Designing a minibinder against a toxin from Candidatus Microthrix parvicella

The surface covered by the binder on this toxin from Candidatus Microthrix parvicella was a short beta strand and a nearby helix at the end of the chain. The 94-residue minibinder started with its third strand paired to the target's strand and its second helix alongside. All structures and binding effects described here were computed, not measured.

Target sequence: MTGPRYELVPAALRHHIDIDDTLHAIDKALSEFHLDAEPPRRPHDRVLVIGPDRSGLLLEVVHIPTDTAYRVIHSMRLRPGTRAKYL

Starting binder: DKYKDKVIVKIELILEGPNKLIIKFRDNKGKQKKVILRGFDKKKFEKLKKSLKNYKIVKETENVLILEEKYKSEKEAEKGEKKIVKIAQKIRLQ

Co-folded model of the target and the binder:
Amino acid sequence: MTGPRYELVPAALRHHIDIDDTLHAIDKALSEFHLDAEPPRRPHDRVLVIGPDRSGLLLEVVHIPTDTAYRVIHSMRLRPGTRAKYL
Amino acid sequence: DKYKDKVIVKIELILEGPNKLIIKFRDNKGKQKKVILRGFDKKKFEKLKKSLKNYKIVKETENVLILEEKYKSEKEAEKGEKKIVKIAQKIRLQ
Repeated sequence: MTGPRYELVPAALRHHIDIDDTLHAIDKALSEFHLDAEPPRRPHDRVLVIGPDRSGLLLEVVHIPTDTAYRVIHSMRLRPGTRAKYL
Repeated sequence: DKYKDKVIVKIELILEGPNKLIIKFRDNKGKQKKVILRGFDKKKFEKLKKSLKNYKIVKETENVLILEEKYKSEKEAEKGEKKIVKIAQKIRLQ
């Protein structure tokens, strides 16, 4: 990937999404939502990406931008609740 | 002045490249939000402009529409911002 660097933390691996599918969804994102911090539960601004994996199946991916990289904290199949709220 | 504490939101709708819509919200309290929608071509952007004709238009060009809205509270501003995003998403599906 020749764009910004991405770092996947352990939380991003909980739903067993291949890293290459996660990166594909970010690269081919249909929608990006820049979400403000909601302390204390969500202390950082974050970006919600809705985009396809390599097979075209929609994923929801969340990352926290830093000065040097994007830290991926969540990656899973798009849930119906997320679809309803953001699509 | 009854509008002393109101939220004034500048809404920038920008068609960038062949198929990307960028929606930026900036209010008078320093809050900023951004939404990026792909699959949004020029035909859909013209439909979006038509759907938003009753808003206060600050600037309009081929690829840019800038609106200004006044809300009674931050809660009402959030609802209004979500409404604009949903209008754009509905048009994207057409």

Trial 1, Leu37→Ile/Gln89→Arg/Arg92→Tyr, scored far below the starting design. Binder Leu37 had rested against target Ser31. On the binder's helix, Gln89 had hydrogen-bonded to the backbone of target Tyr86, and Arg92 to target Ser31 and the Leu30 backbone. The variant could not be placed reliably, so its new contacts were unknown.

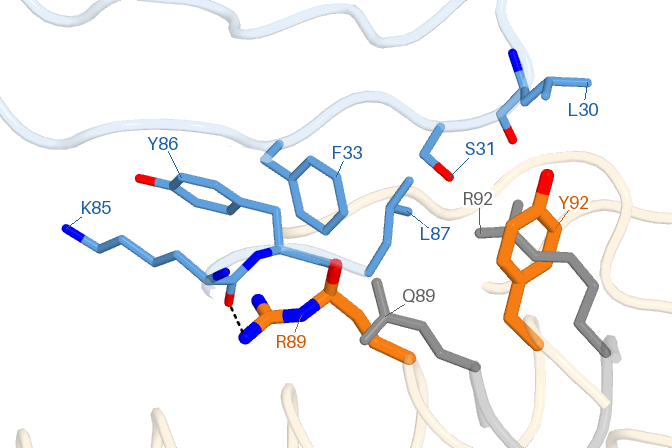
Gln89→Arg/Arg92→Tyr near target Leu30, Ser31 and Tyr86, with old side chains gray, new ones orange and target residues blue. Each close-up shows one of several predicted models, with close polar atoms joined by dashes; the description keeps to bonds found in a majority of the models.

Trial 2, Arg38→Leu/Gln89→Arg, was predicted to weaken binding greatly. Arg38, on the binder's strand, had lain against target Leu30 and hydrogen-bonded to the backbone of Ala29 and Leu30. Leucine's side chain cannot donate hydrogen bonds, a possible cost, though no dependable complex emerged.

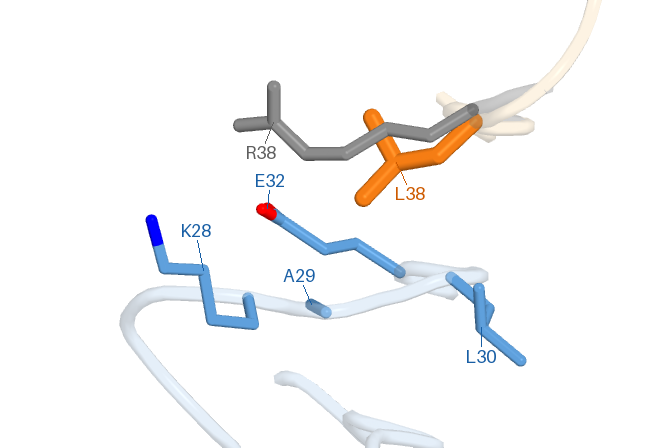
Arg38→Leu overlaid on the earlier pose, near target Ala29 and Leu30.

In trial 3, Lys34→Leu/Leu37→Phe/Arg92→Leu was strongly disfavored by the calculation. Binder Lys34 had paired backbones with target His34 and leaned against it. The variant's binding position was uncertain, but leucine at 92 could not have reproduced arginine's side-chain hydrogen bonds.

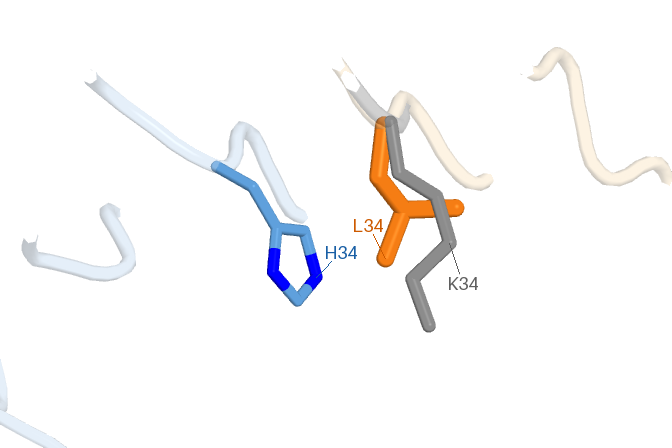
Lys34→Leu overlaid on the earlier pose, beside target His34.

Trial 4, Lys34→Phe/Arg38→Gln/Gln89→Arg, was expected to hurt badly. It altered both ends of the binder's paired strand, opposite target His34 and Leu30, and left no clear docking arrangement. Every variant carrying Arg89 had fared poorly, but always with other mutations.

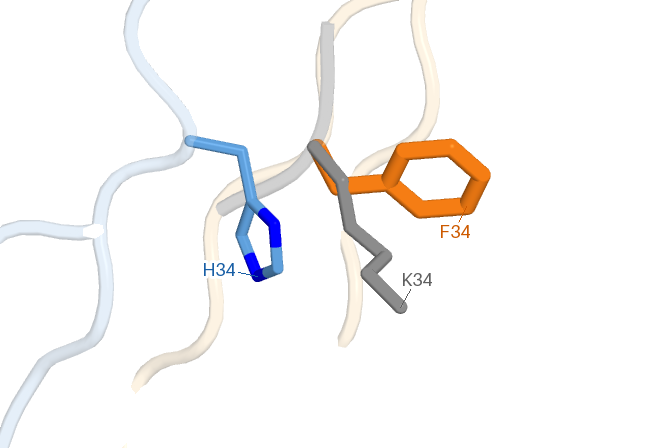
Lys34→Phe overlaid on the earlier pose, beside target His34.

Trial 5, Gln89→Glu/Arg92→Glu, also scored far below the start. The old side chains had bonded to the target backbone at Tyr86 and Leu30. Backbone carbonyls need hydrogen-bond donors, which glutamate's side chain lacks. That may have mattered, although no trustworthy structure was available to check.

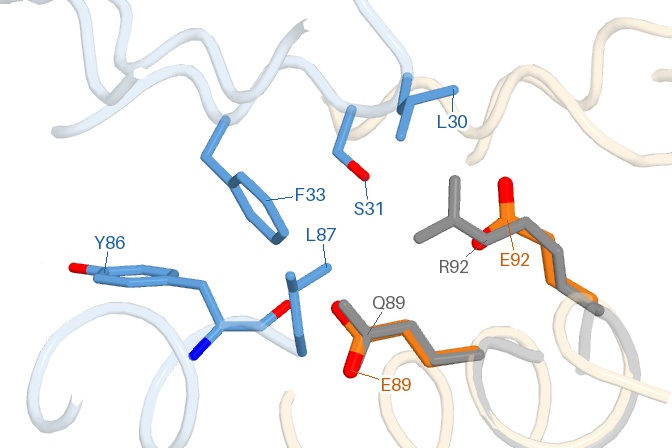
Gln89→Glu/Arg92→Glu overlaid on the earlier pose, near target Leu30, Ser31 and Tyr86.

Trial 6, Val85→Gly/Gln89→Val/Leu93→Asp, was predicted to strengthen binding and became the best design so far. Binder Val89 traded the hydrogen bond to target Tyr86 for packing against Leu87, plausibly a good hydrophobic match. Gly85 gave up a faint contact with target Phe33, and position 93 made no lasting contact either way. Elsewhere, binder Lys86 and Arg92 gained packing against target Tyr86 and Leu30 respectively, while binder Lys82 came near the similarly charged target Lys85. No single mutation could be credited.

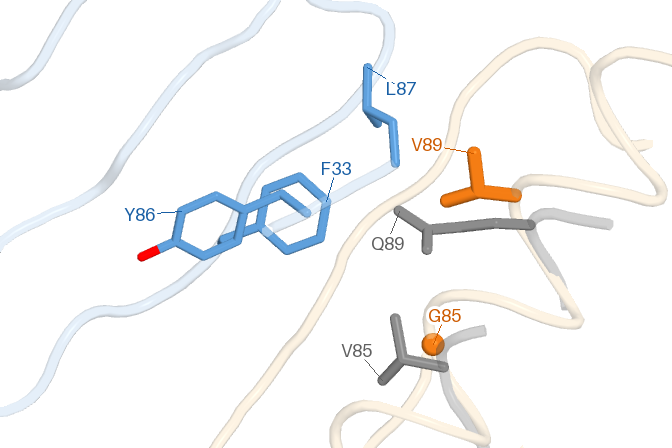
Gln89→Val/Val85→Gly with target Phe33, Tyr86 and Leu87.

Trial 7 added Lys31→His/Lys82→Gln/Lys86→Tyr to that design and was heavily disfavored. Binder Lys31 had formed a salt bridge with target Asp36, and Lys86 a hydrogen bond to the backbone of target Ala84. Losing these may have outweighed any relief of repulsion at binder position 82, but the new geometry was unresolved.

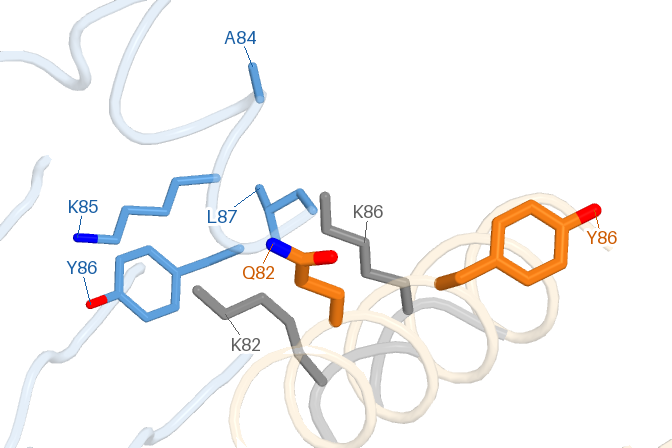
Lys86→Tyr/Lys82→Gln overlaid on the earlier pose, near target Ala84 through Leu87.

Trial 8, Gln32→Thr/Gly85→Thr, scored above the best design so far and was carried forward. Neither old residue had held a steady contact, whereas Thr32 grazed target Asp36 and Thr85 grazed target Phe33. The unfavorable charge pairing of binder Lys82 with target Lys85 disappeared, which may have helped, although binder Lys86 also stopped packing against target Tyr86.

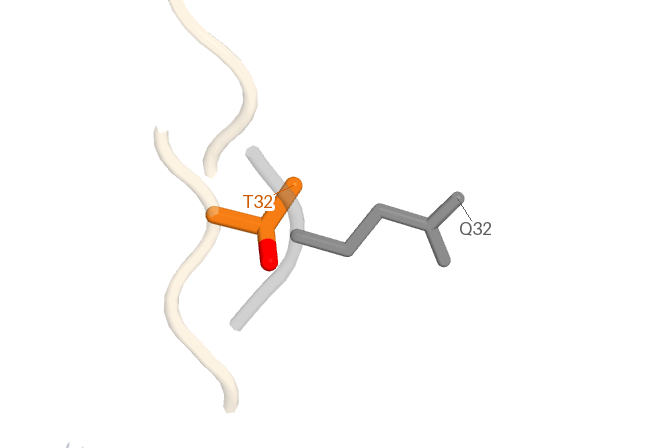
Gln32→Thr, with no target residue near enough to be drawn.

In trial 9, Lys42→Arg/Glu68→Ser/Lys82→Tyr was expected to give a much weaker binder. Positions 42 and 68, in the binder's first helix and fifth strand, had no stable target contact before or after. Tyr82 brushed target Lys85, as lysine had, and also Tyr86, while binder Lys86 lost its packing against target Leu87. These small shifts did not readily explain so large a drop.

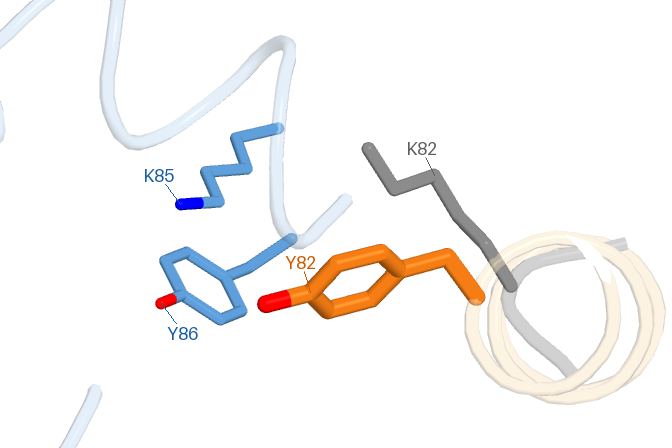
Lys82→Tyr with target Lys85 and Tyr86.

Trial 10, Thr32→Asn/Lys34→Ser/Arg92→Tyr, was predicted to weaken binding sharply. No convincing complex was found. Serine may have been too short to cover target His34 as lysine had, and a rigid tyrosine could hardly mimic arginine's bonds to target Leu30 and Ser31.

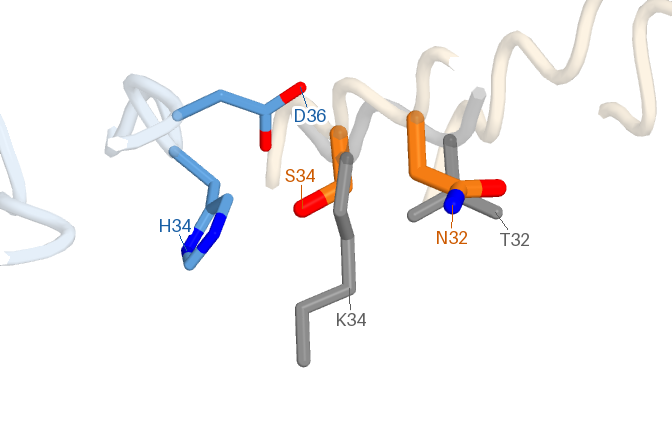
Lys34→Ser/Thr32→Asn with target His34 and Asp36.

Trial 11, Lys34→Gln/Arg38→Asn/Val89→Phe, scored far below the best design so far. In that design, binder Arg38 formed a salt bridge with target Glu32, which neutral asparagine could not keep. Phenylalanine might also have crowded target Leu87, though the variant's placement was too uncertain to tell.

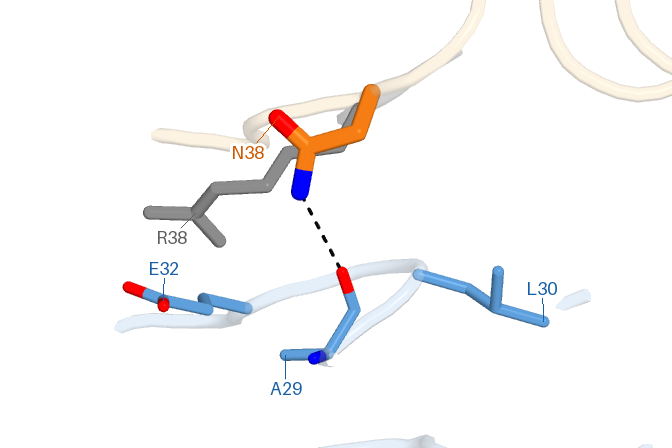
Arg38→Asn with target Ala29, Leu30 and Glu32.

Trial 12, Lys33→Leu/Glu81→Met/Lys82→Tyr, was favored by the calculation, and all three mutations were kept. Binder Tyr82 now packed against target Phe33 and Tyr86, an aromatic pair well suited to another ring. Leu33 gained light contact with target His34 and Leu35, while position 81 still made none. Binder Thr85 settled against target Phe33, and binder Lys86 against target Lys85. The same tyrosine had appeared in trial 9, so its value seemed to depend on the accompanying mutations.

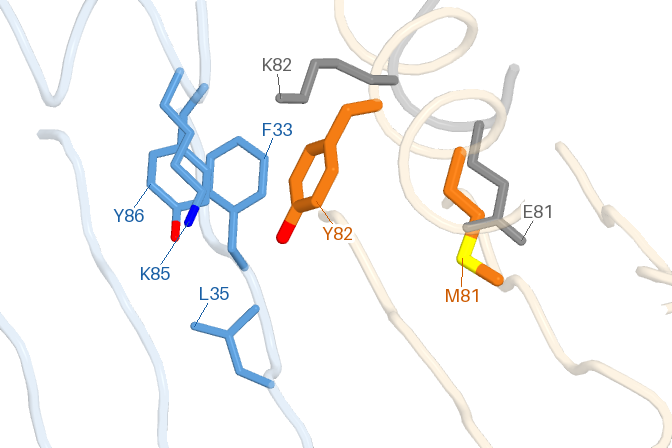
Lys82→Tyr/Glu81→Met with target Phe33, Leu35, Lys85 and Tyr86.

Trial 13, Val35→Phe/Arg38→Leu/Arg92→Tyr, was expected to hurt severely. Binder Val35 had sat against target Phe33, and Arg38 had by now reached the backbone of target Asp27 and Ala29 while lying along Lys28. The variant had no well-defined binding mode, perhaps because it lost both arginines while adding bulk at 35.

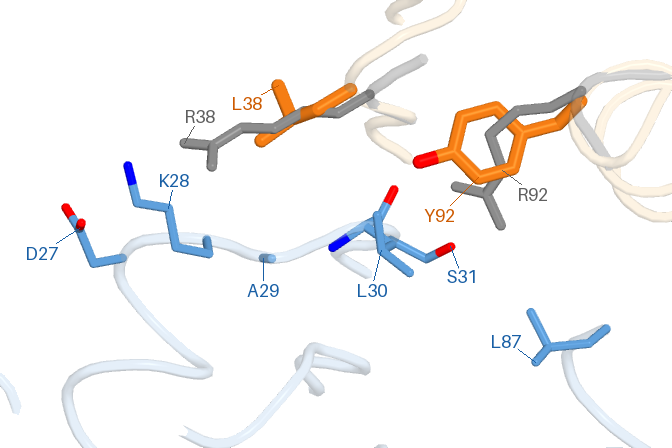
Arg38→Leu/Arg92→Tyr overlaid on the earlier pose, near target Asp27 through Ser31.

With Leu33→Ile/Lys86→Pro/Arg92→Ala, trial 14 was strongly disfavored. Binder Lys86 had bonded to target Ala84 and packed against Lys85 and Leu87. Proline tends to disrupt helices, and alanine lacks arginine's reach, so either could explain why no reliable complex was predicted.

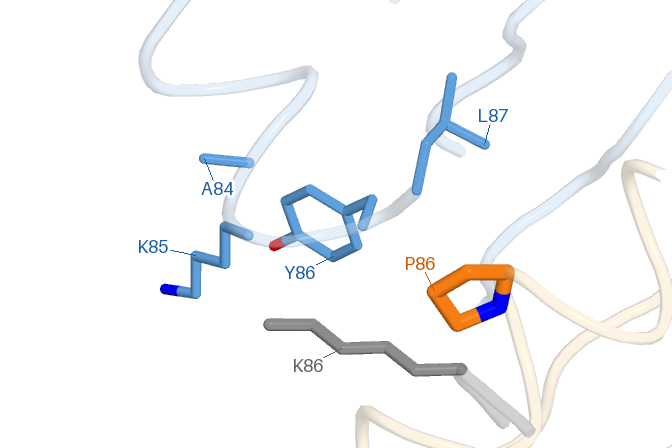
Lys86→Pro with target Ala84 through Leu87.

Trial 15, Lys34→His/Tyr82→Asn, was predicted to weaken binding substantially. The binder's new histidine retained both backbone pairing and packing with target His34, but Asn82 lost the contacts with target Phe33 and Tyr86. That pointed to the missing tyrosine ring as the likelier cause, without isolating it.

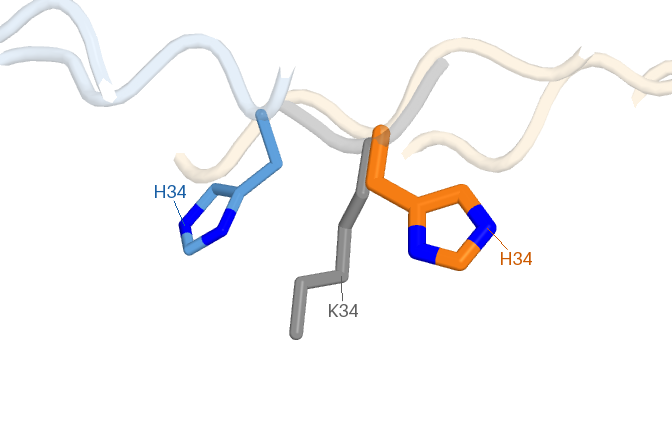
Binder Lys34→His beside target His34.

Trial 16, Ile36→Thr/Leu37→Tyr/Arg38→Lys, scored far below the best design so far. The strands stayed paired, and binder Tyr37 reached target Phe33 as well as Ser31. However, Thr36 lost isoleucine's packing against target Glu32, and Lys38 lost arginine's contacts with target Asp27, Lys28 and Ala29. Preserving backbone pairing and positive charge was apparently not enough.

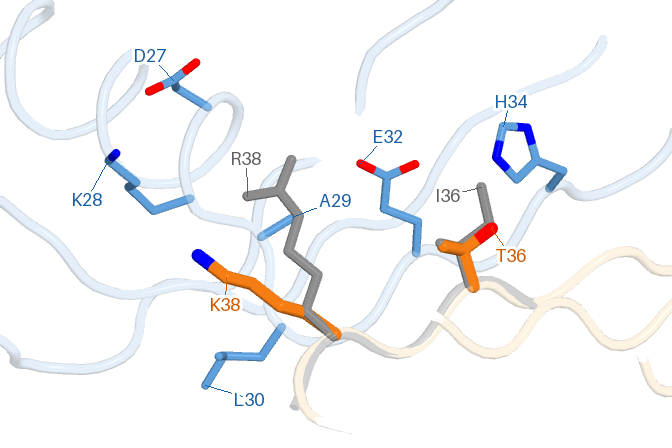
Arg38→Lys/Ile36→Thr with target Asp27 through Leu30, Glu32 and His34.

In trial 17, Lys86→Arg/Arg92→Leu was expected to make a far weaker binder. Binder Arg86 stayed against target Leu87, with its hydrogen bond moving from the backbone of target Ala84 to that of Lys85. Leu92 kept none of the contacts with target Leu30 and Ser31, which looked like the larger loss.

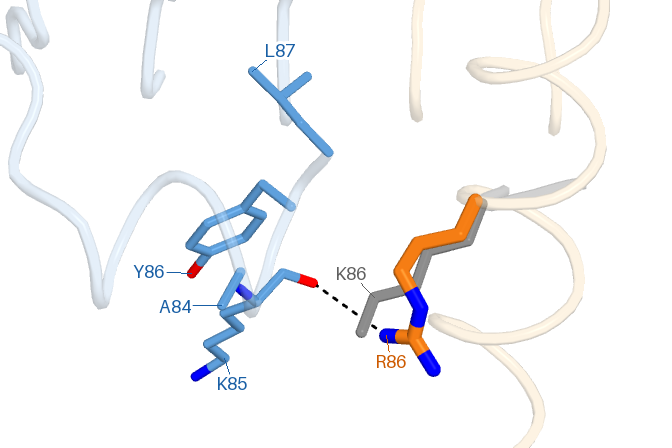
Lys86→Arg with target Ala84 through Leu87.

Trial 18, Arg38→His/Lys86→Tyr, was heavily disfavored by the calculation. Rings replaced two long, flexible, positive side chains that had reached the target backbone at Asp27, Ala29 and Ala84. They probably could not make the same bonds, though the variant's position remained undetermined.

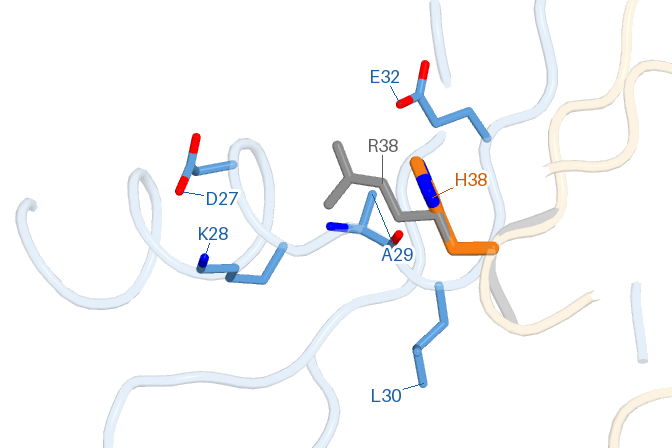
Arg38→His overlaid on the earlier pose, near target Asp27 through Leu30 and Glu32.

The best design overall came from trial 12 and scored far above the start. It combined trials 6, 8 and 12, giving Gln32→Thr/Lys33→Leu/Glu81→Met/Lys82→Tyr/Val85→Thr/Gln89→Val/Leu93→Asp.

Final binder: DKYKDKVIVKIELILEGPNKLIIKFRDNKGKTLKVILRGFDKKKFEKLKKSLKNYKIVKETENVLILEEKYKSEKEAEKGMYKITKIAVKIRDQ

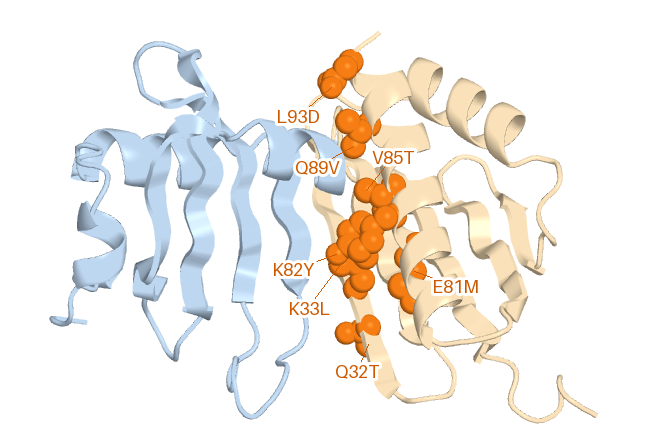
The final complex, with the target pale blue, the binder pale orange and side chains that differ from the start as orange spheres.

The predictions favored a binder that paired with the target's strand, joining binder Lys34, Ile36 and Arg38 to target His34, Glu32 and Leu30 through their backbones. Aliphatic side chains at binder positions 35, 36 and 37 covered target Phe33, Glu32 and Ser31, and in the final model the small, polar Thr32 hydrogen-bonded to target Asp36. On the binder's helix, the favored combination was an aromatic ring at 82 against target Phe33 and Tyr86, a compact threonine at 85 against Phe33, and a small hydrophobic residue at 89 against Leu87.

The calculation also favored long hydrogen-bond donors reaching the target backbone: arginine at binder positions 38 and 92, and lysine at 86. Every variant that replaced one of these, or Lys34, scored far lower, even with charge preserved, although none was changed alone. With the same caveat, the predictions argued against aromatic bulk at binder positions 35, 37 and 89, a charged residue at 89, and proline within the contacting helix.